# Side-chain replacements in a minibinder against a tetratricopeptide repeat protein

The target is a tetratricopeptide repeat protein from Flavobacteriaceae.

Target sequence: MNSCKDNKKASINDEQNKSIPGDYYENENAEELNEKGIEFSKNGDFDKGKEVFLKSLELDPNNPTTLSNLGLNRYLDYDYDNAIKYYQKSYEVSDSTYHIAGINLGLTYFYNKEFDKGVVITNYVIENSDDKDILSTAYVHRALNYLGKNNCEKAQTDLNYIVENFQGIGNTEYHIKDLTEKIKNCVQQRI

Starting binder sequence: MSFLLPFLSPQFAAAFLDMLRRKEPWGDYESGEEALEAFRRGEISAEELDALVRAQLARNRERRR

Computed backbone of the complex, before any changes:
Amino acid sequence: MNSCKDNKKASINDEQNKSIPGDYYENENAEELNEKGIEFSKNGDFDKGKEVFLKSLELDPNNPTTLSNLGLNRYLDYDYDNAIKYYQKSYEVSDSTYHIAGINLGLTYFYNKEFDKGVVITNYVIENSDDKDILSTAYVHRALNYLGKNNCEKAQTDLNYIVENFQGIGNTEYHIKDLTEKIKNCVQQRI
Amino acid sequence: MSFLLPFLSPQFAAAFLDMLRRKEPWGDYESGEEALEAFRRGEISAEELDALVRAQLARNRERRR
């Protein structure tokens, strides 16, 4: 009965929140719990962070931001299997529009050595985002997954695209240097 | 030996920024923010930055209460 206060306003807010809705939550207690989960994670208390994020999701089960934050909590604790699970749920509940989860899936698949899946998800992000920061990150992550598959040529193609299209964005200068070196090593090992 | 940080949500980025701005040693740096600037200048690698971040998270946990 009292839990219904938020429902009508949520539908209006959904239309207004076309972009990534960072801090928007349908339930204020869920927002406070999410903030505590972030704080525990920042302090290295990953188990308490996980517990509190899960309590937030009991109150607001389909919030892609909270699911993605829980994915990060698991990633920081080297629990890549569960990081993938929560990033996947974040992407799913957003109808594959919360691209932060998508690019973080690509990175987490790379570290979990699931390189084919990393390529697939970064392909999807590249085809469906128009955000330059998301796109530049997705190309970097796709190149890493191609390197994991020993596909030096497709990694080089992605690096060329990054050089031509994303200079001056975020950490791109570092990534260009790093990918150049990794591709050189990839090519050398094939002899 | 993971070294790349995931793309952070705005709330998570804000929380990490608070940690980065605290005046406390991160290796040879006076703060995490100085370490991050050194990374952006190419003076340390992403692996070195990741190690510093993880060391700070471990120290934060040891200090909790």

All structures and outcomes here come from computer predictions, not from measurements.

## Round 1: Q11Y

In the starting design, our first baseline, binder Q11 sits in helix 1 and hydrogen-bonds to target N34. Replacing it with tyrosine is expected to give a much weaker binder. The variant cannot be placed reliably, so its contacts are unknown. A rigid aromatic ring may fit poorly where a slimmer polar side chain sits comfortably.

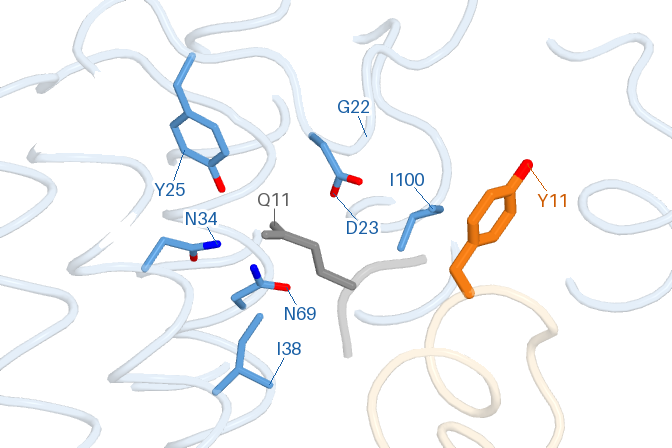
Q11Y laid onto the baseline pose near target N34, I38 and N69, with the old side chain gray, the new one orange and target residues blue. Here and below, any dashes link polar atoms that lie close in one sampled model; the text goes by what most predictions agree on, which may be fewer bonds.

## Round 2: F7T and F16L

F7, in the binder's N-terminal loop, lies against target I100, I103, D133, I134 and T137, and its backbone hydrogen-bonds to N104. Binder F16, in helix 1, grazes target K42 and L76. With threonine at 7 and leucine at 16, the design is expected to be a weaker binder, and the baseline stands. Its pose is uncertain. Removing two rings probably costs packing, but neither replacement can be blamed separately.

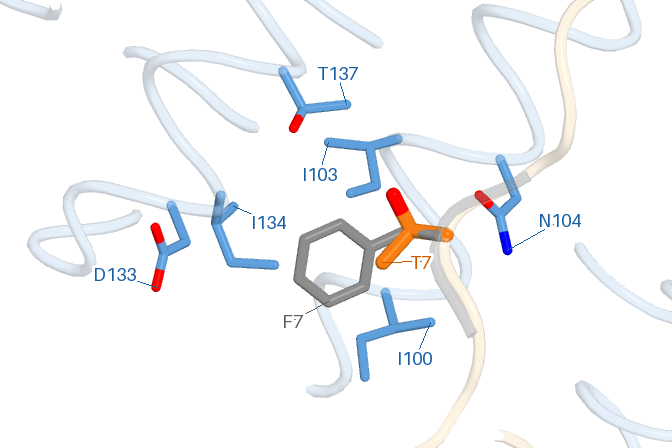
F7T beside target I100, I103, N104, D133, I134 and T137.

## Round 3: Q11E

Binder Q11, the partner of target N34, now becomes glutamate. Predicted binding is about the same, so Q11 stays. E11 only brushes target I38 and T65, while binder L4 loses its contact with target L107 and its backbone bond to Y111. The N34 bond seems dispensable, which suggests that tyrosine's problem is its bulk or shape.

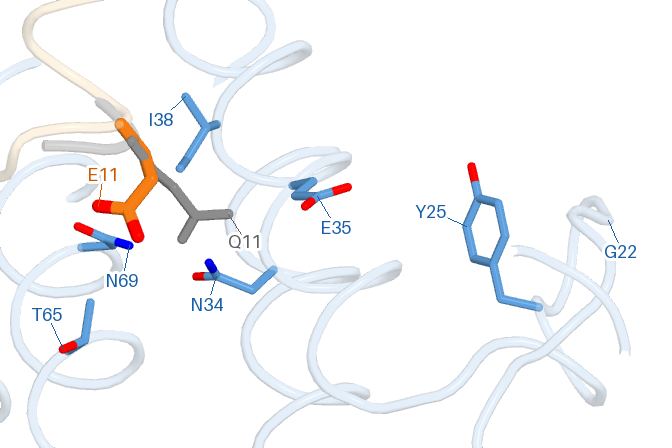
Q11E near target N34, E35, I38 and T65.

## Round 4: P6I and F7R

Two neighbors in the binder's loop change together. P6, resting on target L72 and Y75, becomes isoleucine, and F7, on the patch around target I100 and I103, becomes arginine. The result is expected to be a much stronger binder and becomes the baseline.

I6 keeps both of proline's partners and adds target N104 and L107. R7 retains the packing against target I100 and I103 and the backbone bond to N104. Contacts shift along the loop: binder M1 gains target Y75 and L76, binder L4 trades target L107 for Y174, and two backbone bonds to target Y75 and Y111 disappear. Isoleucine may cover the nonpolar surface better while freeing the backbone from proline's ring, but the credit belongs to the pair.

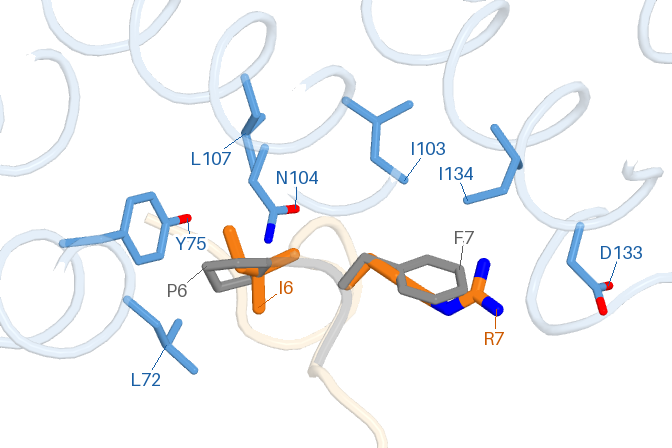
P6I and F7R among target L72, Y75, I103, N104, L107 and D133.

## Round 5: D18E

Binder D18, in helix 1, has no consistent contact with the target. Lengthening it to glutamate yields what is expected to be a stronger binder, and E18 joins the baseline. The new side chain just reaches target K42, while binder A15 loses contact with that lysine. The extra methylene plausibly brings the negative charge closer to the positive one, although the contact is marginal.

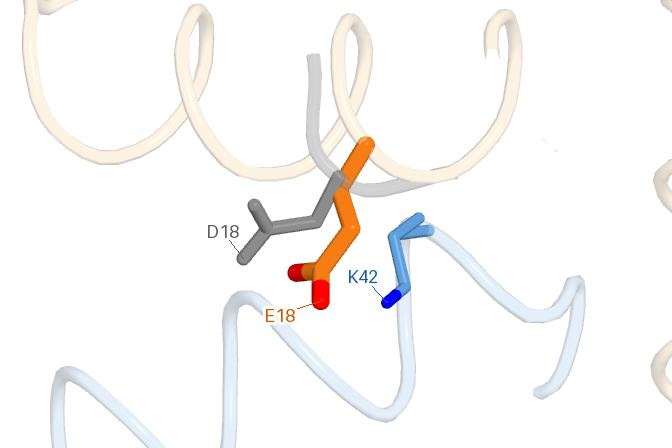
D18E next to target K42.

## Round 6: Q11E

Glutamate is tried at binder position 11 on the updated baseline, where Q11 bonds to target N34 and leans on I38. The variant is expected to bind about as well, and Q11 is retained. E11 keeps the N34 bond but loses the I38 packing. Both backgrounds thus appear to tolerate a charge on a side chain of glutamine's size.

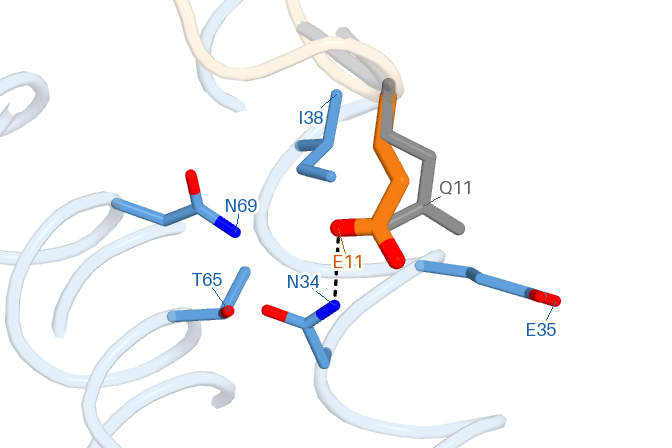
Q11E with target N34, E35, I38, T65 and N69.

## Round 7: S2K

Lysine replaces binder S2, a loop residue whose backbone hydrogen-bonds to target Y111. We expect a weaker binder, so serine stays. K2 lies against Y111 without that bond. Binder F3 also loses target L76, and binder L4 loses its backbone bond to target H175. The longer side chain probably disturbs how this stretch of loop is seated.

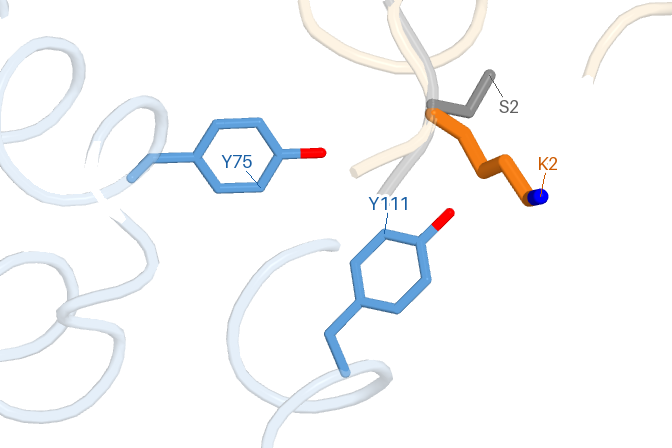
S2K beside target Y75 and Y111.

## Round 8: L57A

Binder L57, in helix 3, rests against target K42 and is trimmed to alanine. This design is expected to be a weaker binder and is set aside. A57 touches target N43 instead, and binder N60 gains a hydrogen bond to N43 while binder R61 loses its backbone bond there. Farther away, binder L8 and F12 lose target L72 and N69, respectively. Leucine may brace the binder against the nonpolar stem of the lysine, a job for which alanine is too short.

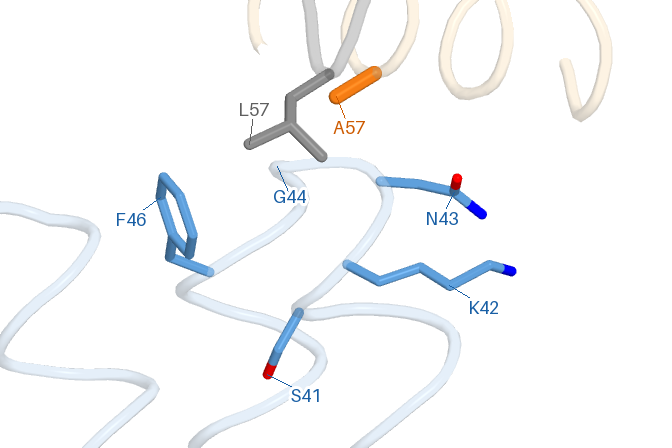
L57A near target S41, K42, N43 and G44.

## Round 9: F16L and N60R

Binder F16, now in contact with target K42, becomes leucine, and binder N60, which meets target N43 from helix 3, becomes arginine. Together they are expected to make a weaker binder, and neither is kept. L16 has no lasting contact, whereas R60 adds a hydrogen bond to N43 and binder L57 gains target G44. Loss of the ring may outweigh those gains. That would fit round 2, though F16L is not tested alone.

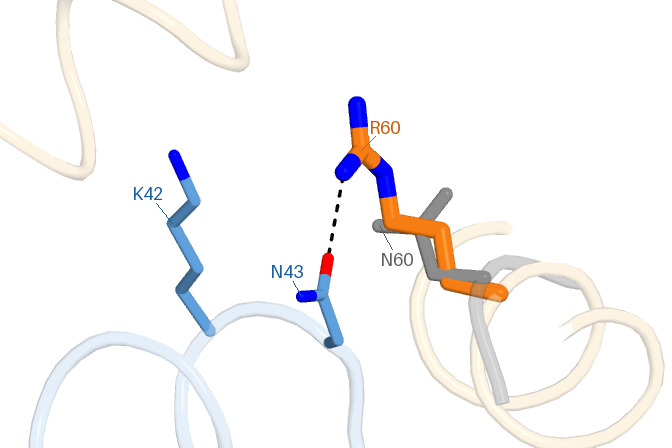
N60R beside target K42 and N43.

## Round 10: F12H

From helix 1, binder F12 nestles among target I38, S41, N69 and L72. With histidine here, the design is expected to be a far weaker binder, so F12 remains. H12 keeps all these neighbors except S41 and even hydrogen-bonds to N69. Burying a smaller, more polar ring beside isoleucine and leucine likely costs more than the new bond repays.

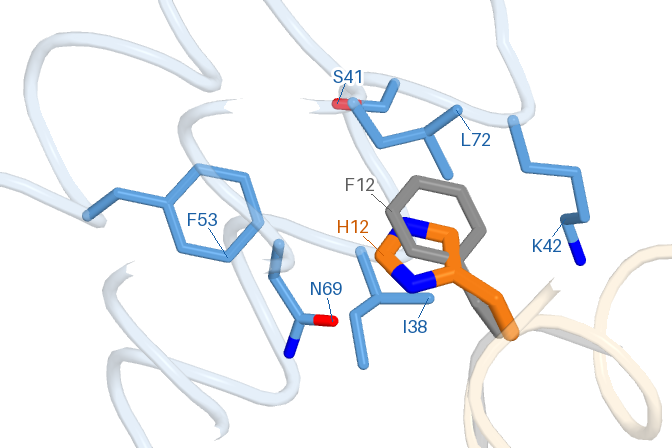
F12H among target I38, S41, N69 and L72.

## Round 11: F3L

Binder F3, in the loop, covers target L76 and is changed to leucine. A weaker binder is predicted, leaving the baseline unchanged. L3 makes only glancing contact with L76. Both side chains are hydrophobic, so the difference probably lies in the ring's reach and breadth.

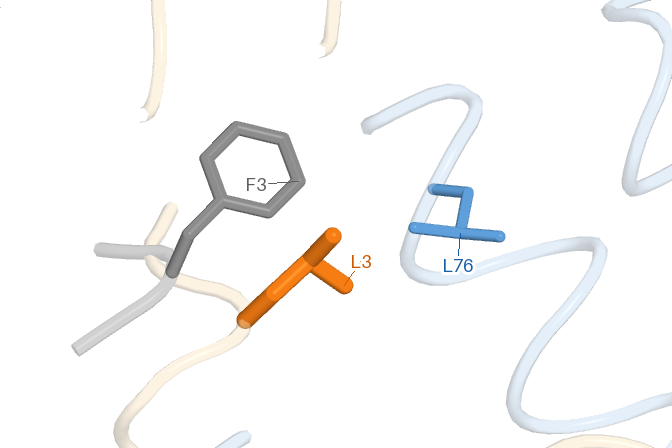
F3L next to target L76.

## Round 12: L4M and R7E

Methionine replaces binder L4, which touches target Y174 and bonds through its backbone to H175. Glutamate replaces binder R7, which contacts target I100, I103 and N104 and, in this baseline, hydrogen-bonds to the backbone of D133. The pair is expected to give a weaker binder and is dropped.

M4 keeps its backbone bond but moves from target Y174 to N171. E7 loses only the D133 bond. Glutamate cannot donate a hydrogen bond as arginine does, and the nearby aspartate may repel it, but the shift at position 4 could also matter.

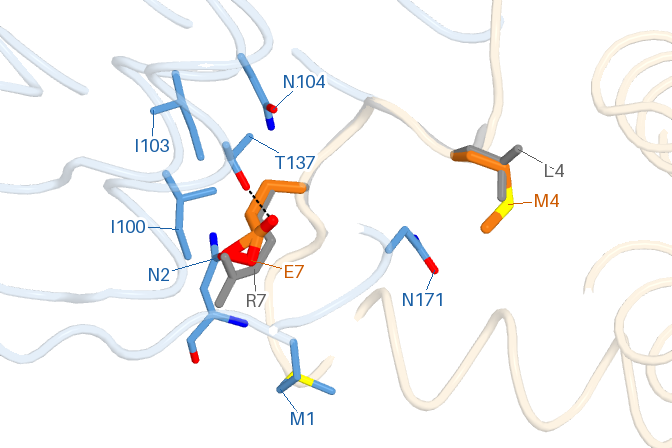
L4M and R7E with target I100, I103, N104, T137 and N171.

## Round 13: L5M and E18S

Binder L5 lies against target L107, L144 and H175, with a backbone bond to H141, and becomes methionine. Binder E18, at the edge of target K42, becomes serine. The variant is expected to be a weaker binder, so L5 and E18 stay.

M5 no longer touches target H175, binder L4 loses its backbone bond to that histidine, and S18 finds no regular partner. Looser loop packing, loss of the charge near K42, or both could be responsible.

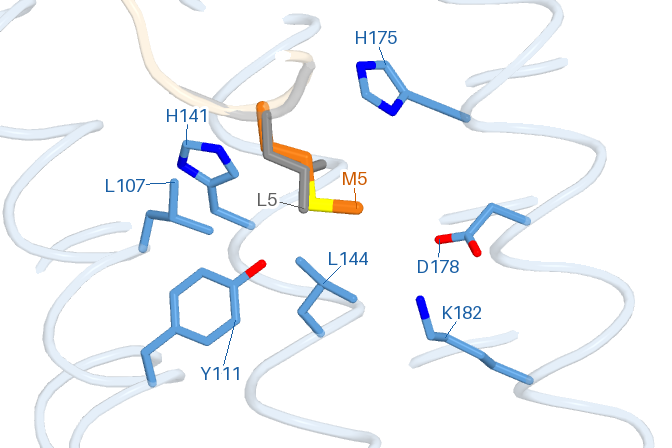
L5M among target L107, H141, L144 and H175.

## Round 14: L8Y

Binder L8, late in the loop, contacts target L72 and is replaced by tyrosine. This is expected to be a stronger binder, and Y8 enters the baseline. Y8 still rests on L72. Elsewhere, binder F16 gains target L76, and binder L4 loses its backbone bond to target H175. The larger ring may settle helix 1 against the target, but the contacts do not clearly explain the gain.

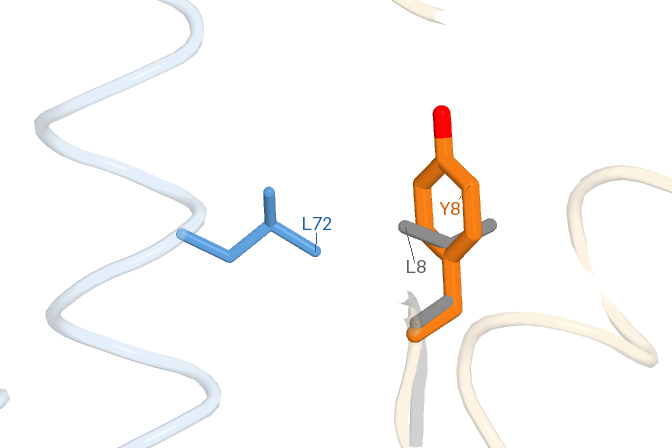
L8Y beside target L72.

## Round 15: F16E

Binder F16, now lying against target L76, becomes glutamate. A much weaker binder is expected, and F16 is kept. E16 makes no stable contact, although binder L57 gains target G44. Leucine also lost contact here in round 9, so the ring's size probably matters, and a charge beside a nonpolar surface may add a further penalty.

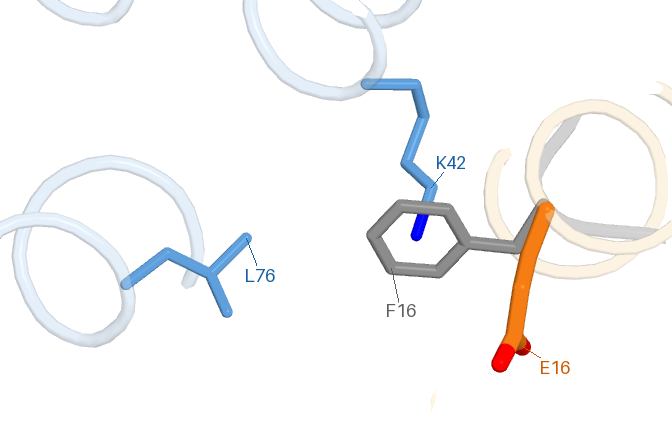
F16E near target K42 and L76.

## The final design

The best design carries P6I, F7R, L8Y and D18E. It is expected to be a much stronger binder than the starting design, and its interface is predicted with confidence.

Final binder sequence: MSFLLIRYSPQFAAAFLEMLRRKEPWGDYESGEEALEAFRRGEISAEELDALVRAQLARNRERRR

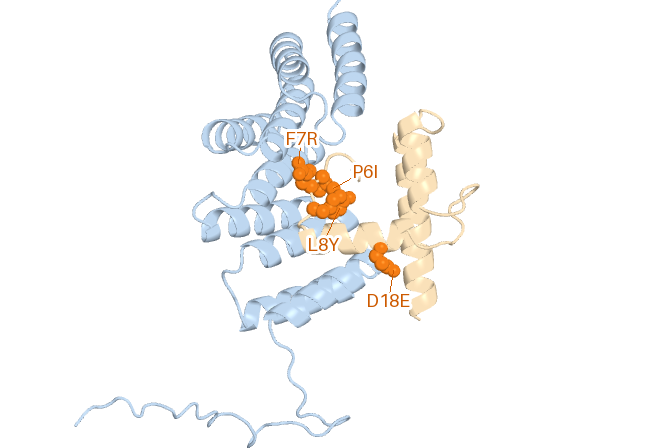
The final complex, with the target pale blue, the binder pale orange and side chains that differ from the start as orange spheres.

## What this target wants from a binder

The predictions favor a largely hydrophobic N-terminal loop held by backbone hydrogen bonds. Binder F3 covers target L76, binder L4 meets target Y174, and binder L5 and I6 share target L107. At position 8, tyrosine is preferred to leucine against target L72, and at position 2, serine is preferred to lysine. Arginine at 7 is favored together with I6, and in the final model it hydrogen-bonds to target T137 and the backbone of D133.

In the binder's helices, the predictions favor phenylalanines at 12 and 16, facing the target's I38, L72 and L76 surface, and glutamine or glutamate at 11. Target K42 is best served by leucine at binder position 57 and glutamate at 18, which forms a salt bridge with it in the final model.

They disfavor tyrosine at binder position 11, histidine at 12 and glutamate at 16 most strongly, followed by lysine at 2 and smaller side chains at 3 or 57. Threonine or glutamate at 7 and methionine at 4 or 5 also merit caution, though that evidence comes only from paired replacements.